Side-chain changes in a minibinder against UPF0235 protein A11Q_525

The binder covers a set of strands and their neighbouring loops on UPF0235 protein A11Q_525, from Pseudobdellovibrionaceae. This surface mixes lysines, histidines and an arginine with exposed leucine side chains. No laboratory measurements stand behind this note, so every structure and every effect is a computed prediction.

Target sequence: MKLKVLIQPNAKKSEAIGLHDGAVKIKIKAPPVDGAANEALIAFISKTLSIPKKNVTILHGHTGRNKLLEIDYDANVDDVIRLLCQDR

Starting design: MKKSNSSKNKEYIKMLKILKEMISILDGRMDVLIDQLIEVLDELEKNPGSEELKERKKKIKKELKKLDHIDQILQKRYEEVKEQLKQSQ

Predicted complex (target, then binder):
């Protein structure tokens, strides 16, 4: 499945904080250097969905706030959004 | 002429509102382009040899890179003004 995300780095805690037209807004506990933020994003998705990190791929936006992810996960987009936004 | 801290704070707040509006417009444009990219990627899975689809993908990604760069400039400016407001309170 493909998921649009909008990241906000320099957060104290990684968490999804809302939805804008199918893009999930995610705070990322990482500095705004693209490699660190990308690794933290992948780790957050992997942990929240209980899937391997290899199942999360950045298709676009490696250097930007607006990213497109490919997630190898058997669920629809709405269920994934609910899981991400229901912080544990 | 010198400005009071209250007048300076009102100018910073106005600048933040303008920057937030610009970022919102940019996010909307990028959202449309990402939806177009999803469509092209899905079509390329069905027809991976299509030079037309490859060219459309290339054009969309080029435009997204331009908008990502503008977004980085706006984000940096937004954080600078936000810090100036914090320091002047």
């Amino acid at each position: 499945m493909k998921l649009k995300v909008l990241i906000q780095p320099n957060a104290k805690k990684s968490e999804a904080i809302g939805l804008h037209d199918g893009a999930v807004k995610i705070k990322i506990k990482a500095p705004p250097v693209d490699g660190a933020a990308n690794e933290a994003l992948i780790a957050f998705i992997s942990k929240t969905l209980s899937i391997p990190k290899k199942n999360v791929t950045i298709l676009h936006g490696h250097t930007g706030r607006n990213k497109l992810l490919e997630i190898d996960y058997d669920a629809n987009v709405d269920d994934v959004i609910r899981l991400l936004c229901q912080d544990r | 002429m010198k400005k009071s801290n209250s007048s300076k704070n009102k100018e910073y707040i106005k600048m933040l509102k303008i920057l937030k509006e610009m970022i919102s417009i940019l996010d909307g444009r990028m959202d449309v382009l990402i939806d177009q990219l999803i469509e092209v990627l899905d079509e390329l899975e069905k027809n991976p040899g299509s030079e037309e689809l490859k060219e459309r993908k290339k054009k969309i990604k080029k435009e997204l890179k331009k908008l990502d760069h503008i977004d980085q400039i706006l984000q940096k400016r937004y954080e600078e003004v936000k810090e100036q407001l914090k320091q002047s309170q």

The 89-residue binder meets the target with two helices. In the first, Ile34, Leu37 and Ile38 rest against the target's Leu68, while Asp31, Asp35, Asp42 and Glu45 pair with the target's Lys4 or Lys2. In the second, Leu64 lies against the target's His60, and Asp71 joins Asp27 of the first helix in pairing with the target's Arg65. Each mutant is built on the best design so far, and all changes are to the binder.

The interaction made by the Ile38Ala + Asp71Asn mutant is predicted to be much weaker than that of the starting design. Ile38 had fitted among the target's Lys2, Lys4 and Leu68, and Asp71 had formed a salt bridge with Arg65. The mutant cannot be placed reliably, so its contacts are unknown, but the loss of nonpolar bulk or of charge could be responsible.

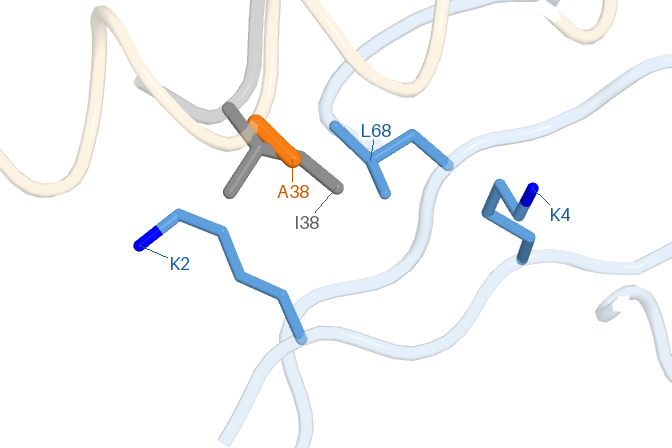
Ile38Ala is shown with the target's Lys2, Lys4 and Leu68, with the old side chain gray, the new one orange and target residues blue. In every panel, a dashed line is a polar contact in that particular model; the description keeps to bonds found in a majority of the models.

Bearing Ile23Tyr + Asp42Gln, the binder is expected to bind far less strongly. Tyr23 leans on the target's Arg65, which isoleucine only grazed, but neutral Gln42 gives up the salt bridge to Lys2. On the second helix, Asp71 gains a hydrogen bond to the target backbone and Gln72 loses one. The missing charge pair is a plausible cause, although the tyrosine may contribute.

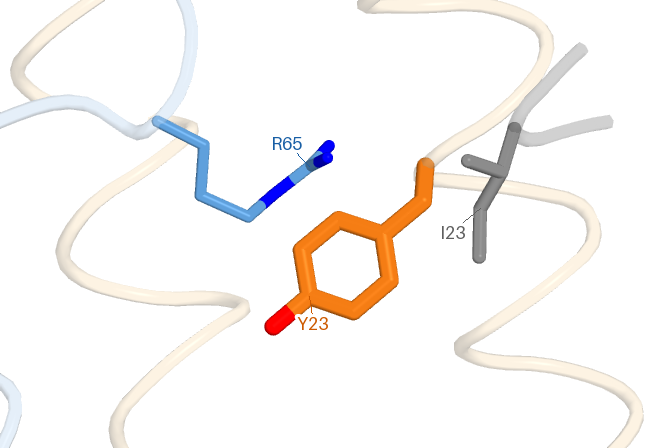
Ile23Tyr is shown with the target's Arg65.

Judged against the starting design, Asp31Tyr + Asp35Glu greatly diminishes predicted binding. Both aspartates had paired with the target's Lys4. Glu35 keeps its salt bridge, while Tyr31 hydrogen-bonds to the lysine and spreads onto Asp21 and Gly22. The contacts do not clearly explain the drop, though two larger side chains may crowd this spot.

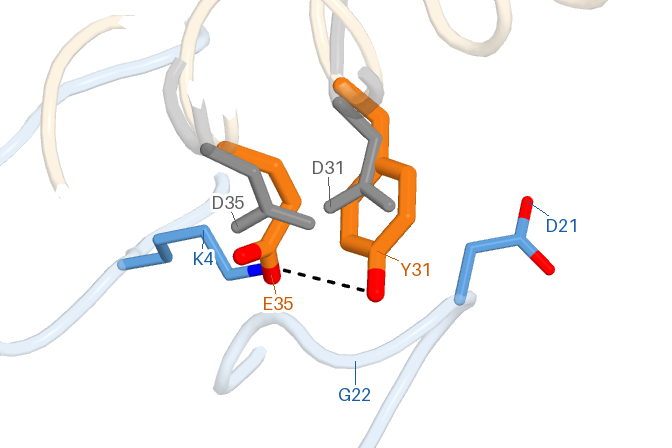
Asp31Tyr and Asp35Glu are shown with the target's Lys4, Asp21 and Gly22.

The modelled interaction of the Met1Gln + Asp68Glu mutant keeps about the strength of the starting design. Position 1 makes no lasting contact either way. The longer Glu68 hydrogen-bonds to the target's His60 and settles against Gly64, both of which aspartate only brushed. The binder's Lys61 also reaches His60, but Met30 leaves the target's Asn66. Neither change is kept.

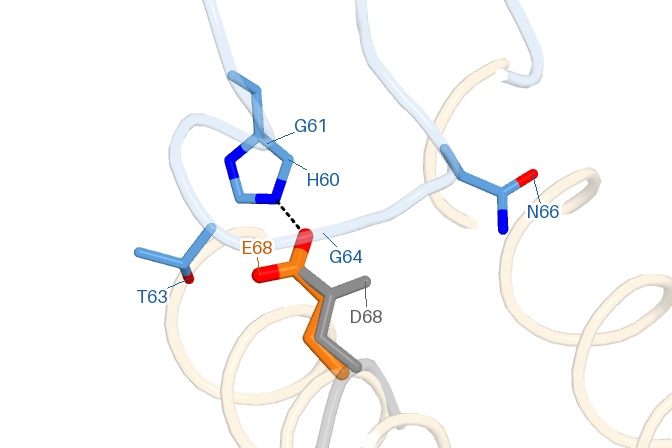
Asp68Glu is shown with the target's His60, Gly61, Thr63, Gly64 and Asn66.

With Ile34Glu + Asp42Tyr, the binder is predicted to bind much less strongly. No dependable model of the complex emerges. Ile34 had sat against the target's Lys4 and Leu68, where a carboxylate may be costly to bury, and tyrosine cannot reproduce the salt bridge from Asp42 to Lys2.

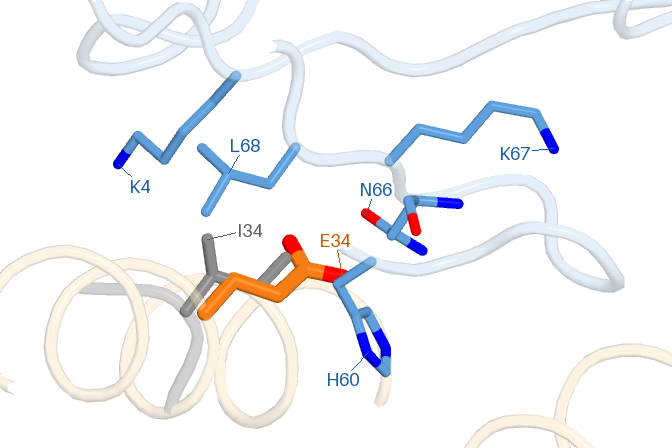
Ile34Glu, laid onto the earlier design's pose, is shown with the target's Lys4, His60, Asn66, Lys67 and Leu68.

Relative to the starting design, Ile23Met + Gln75Phe improves predicted binding. Met23, like isoleucine, only skims the target's Arg65. Phe75 keeps the glutamine's contact with that arginine and adds Pro9, and both residues are good partners for an aromatic ring. Asp27 loses its salt bridge to Arg65 but meets the target's Leu6, and Asp68 closes on Gly64. The ring is the likelier source of the gain, and both changes are carried forward.

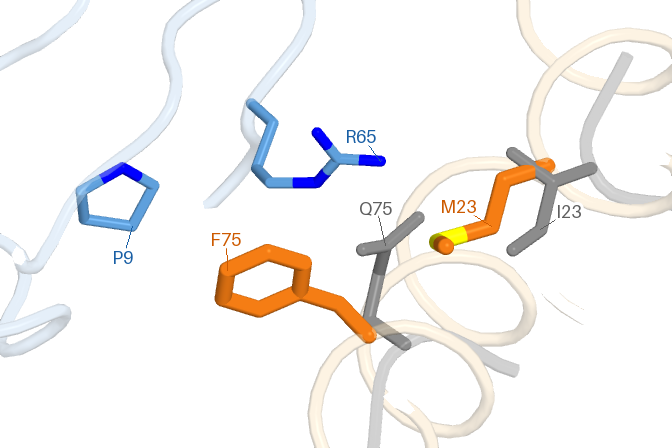
Gln75Phe and Ile23Met are shown with the target's Pro9 and Arg65.

The interaction made by the Met30Gln + Asp71Trp mutant is computed to lose much of its strength against the best design so far. Met30 had lain against the target's Asn66, and Asp71 had paired with Arg65. The mutant's position on the target is uncertain, but a bulky, uncharged indole is probably a poor substitute for that carboxylate.

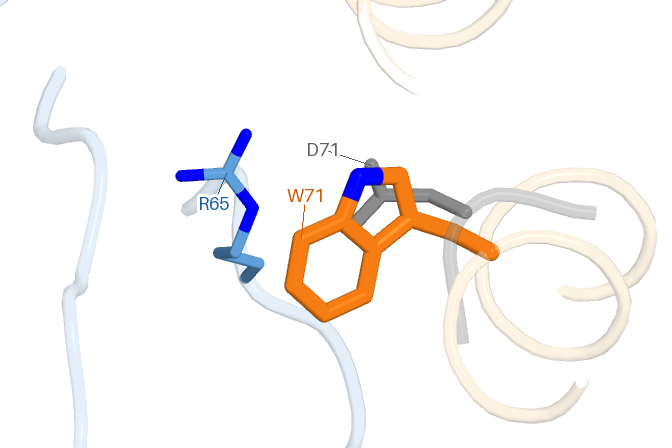
Asp71Trp is shown with the target's Arg65.

Carrying Asp71Lys + Glu79Lys, the binder is expected to bind far more weakly. Asp71 had paired with the target's Arg65, and Glu79 had just reached Asn10. Again no trustworthy pose is found. Two charge reversals facing a basic surface could well be repulsive, particularly the one beside the arginine.

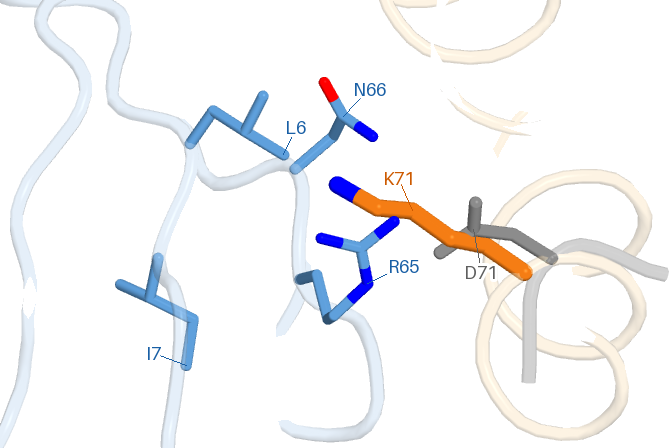
Asp71Lys, laid onto the earlier design's pose, is shown with the target's Leu6, Ile7, Arg65 and Asn66.

Judged against the best design so far, Asp27Thr + Leu41Phe sharply reduces predicted binding. Asp27 had touched the target's Leu6 and hydrogen-bonded to His20 and Asn66, whereas Thr27 retains only glancing contact. Phe41 extends beyond Lys2 to the target's Leu59 and Leu68. This wider coverage either fails to repay the lost hydrogen bonds or is itself a poor fit.

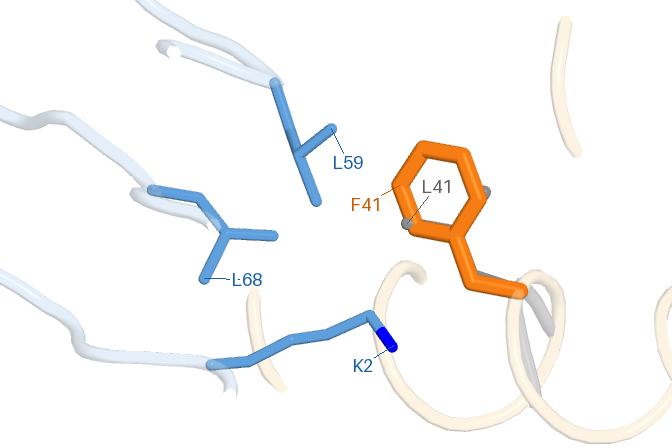
Leu41Phe is shown with the target's Lys2, Leu59 and Leu68.

The modelled interaction of the Ile34Leu + Asp35Ser mutant gains strength over the best design so far. Leu34 stays against the target's Lys4 but no longer rests on Leu68, and Ser35 replaces a salt bridge to Lys4 with a hydrogen bond. These contacts do not account for the gain, although leucine generally suits a helix better than isoleucine. Both changes are kept.

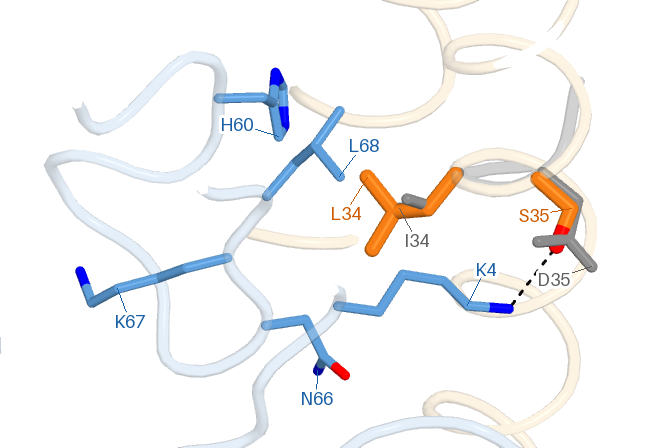
Ile34Leu and Asp35Ser are shown with the target's Lys4, His60, Asn66, Lys67 and Leu68.

Bearing Lys20Gln + Phe75Gln, the binder is predicted to bind less strongly. The restored Gln75 touches the target's Arg65 but not Pro9, and Asp27 regains its salt bridge to the arginine. Since the binder's position 20 has no stable contact in either form, the result suggests that the phenylalanine is worth more than that charge pair.

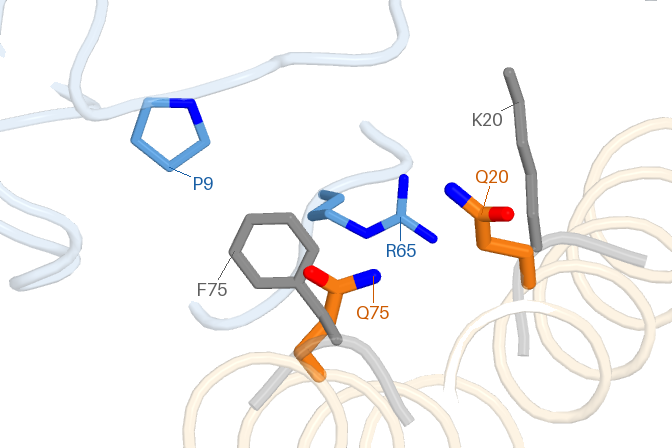
Phe75Gln and Lys20Gln are shown with the target's Pro9 and Arg65.

Compared with the best design so far, Leu41Ile + Asp68Asn brings a large fall in expected binding. Ile41 contacts the target's Lys2 as leucine did. Asp68 had by now formed a hydrogen bond to the target's His60, which Asn68 lacks as it rests against Gly64. Losing the acid may matter, but so may the altered branching at position 41.

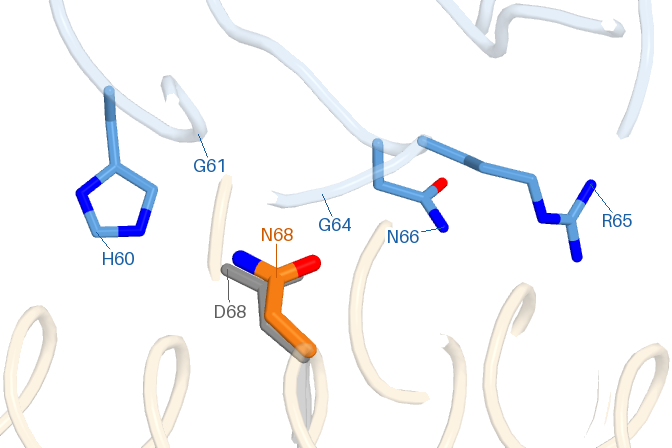
Asp68Asn is shown with the target's His60, Gly61, Gly64, Arg65 and Asn66.

The interaction made by the Met30Ser + Asp31Asn mutant is predicted to be stronger than that of the best design so far. The small Ser30 still meets the target's Asn66. Asn31 exchanges the salt bridge to Lys4 for a hydrogen bond and also bonds to the backbone of the target's Asp21, whose charge may suit an amide neighbour better than another acid. Asp27 trades His20 for a salt bridge to Arg65, Asp71 adds a bond to that arginine's backbone, and Leu34 reaches Asn66 as Leu37 leaves His60. The two changes cannot be credited separately, and both are carried forward.

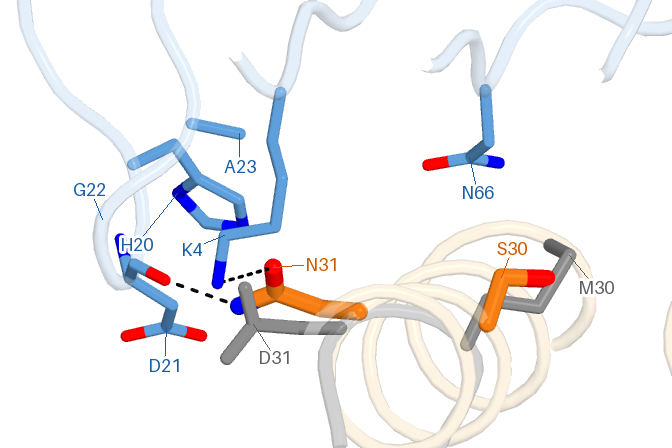
Asp31Asn and Met30Ser are shown with the target's Lys4, His20, Asp21, Gly22, Ala23 and Asn66.

With Leu64Phe + Asp71Gln, the binder is computed to bind less strongly. Phe64 spreads from the target's His60 to Gly61 and Asn66, but Gln71 loses both the salt bridge and the backbone bond to Arg65. The binder's Asp68 also loses its hydrogen bond to His60. Weaker polar anchoring probably outweighs any added packing.

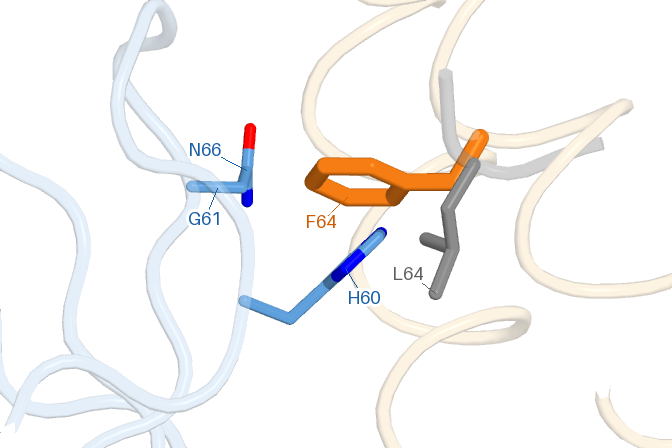
Leu64Phe is shown with the target's His60, Gly61 and Asn66.

Judged against the best design so far, Glu45Leu + Leu64Tyr greatly diminishes predicted binding. Leu45 escapes the like charge of the target's Glu70 but forfeits the salt bridge to Lys2. Tyr64 covers His60 and Gly61 and bonds to the backbone of Asn66, while the binder's Leu34 and Leu37 lose contact with the target's His60 and Leu68, respectively. The ring may disturb its neighbours, and the lost charge pair may add to the cost.

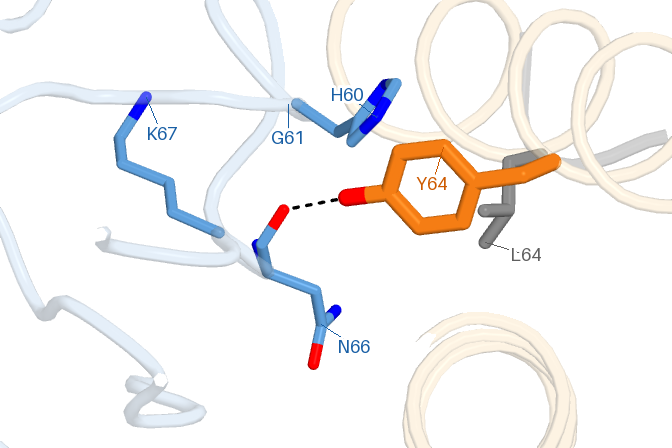
Leu64Tyr is shown with the target's His60, Gly61, Asn66 and Lys67.

The modelled interaction of the Lys61Val + Asp68Glu mutant roughly matches the best design so far. The binder's position 61 remains marginal to the interface. Glu68 gives up the aspartate's bond to the target's His60 and instead hydrogen-bonds to the loop at Thr63 and Gly64. The exchange appears even, and neither change is kept.

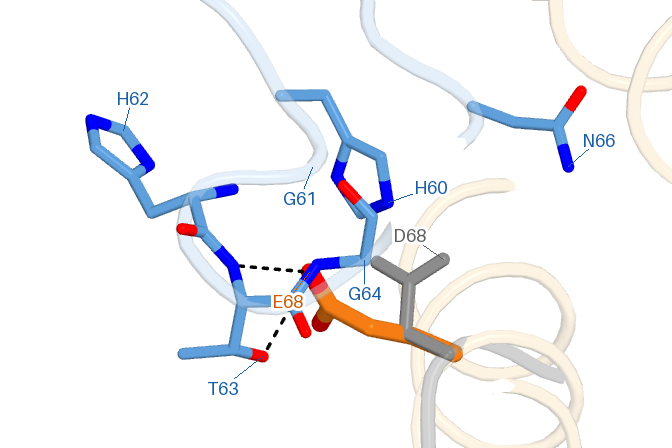
Asp68Glu is shown with the target's His60, Gly61, His62, Thr63, Gly64 and Asn66.

The best design overall carries Ile23Met + Met30Ser + Asp31Asn + Ile34Leu + Asp35Ser + Gln75Phe. It is predicted to bind far better than the starting design, with a confidently modelled interface.

Final design: MKKSNSSKNKEYIKMLKILKEMMSILDGRSNVLLSQLIEVLDELEKNPGSEELKERKKKIKKELKKLDHIDQILFKRYEEVKEQLKQSQ

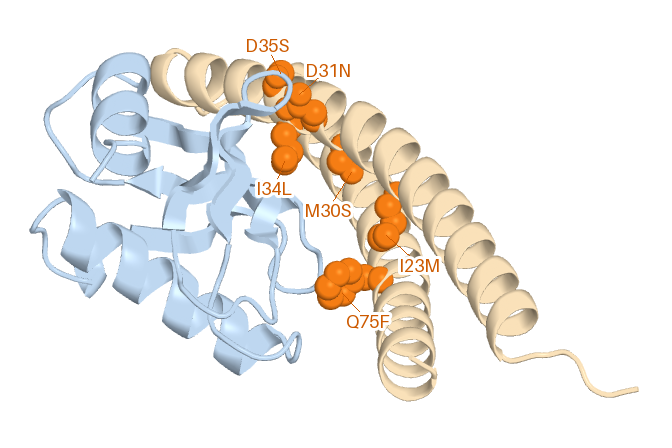
The whole final complex is shown with the target pale blue, the binder pale orange and side chains that differ from the start as orange spheres.

Because all changes came in pairs, preferences at single positions are inferences. Along the binder's first helix, the predictions favor aliphatic side chains at 34, 37, 38 and 41, covering the target's Leu68 and the stems of Lys2 and Lys4. They favor acids at 42 and 45 for the target's Lys2, but compact, neutral hydrogen-bonding residues at 31 and 35 around Lys4, with serine at 30 beside Asn66. The target's Arg65 is best served by aspartates at 27 and 71 and by a phenylalanine at 75, which also covers Pro9 and Pro32. Near the target's His60, leucine is favored at 64, with either acid at 68.

The predictions argue against replacing Asp71, since every mutant that does so fares worse, and against removing the acids at 27, 42, 45 or 68. They also discourage a charge at 34, a small residue at 38, and aromatic rings at 31, 41 or 64, where wider contact with the target accompanies weaker predicted binding.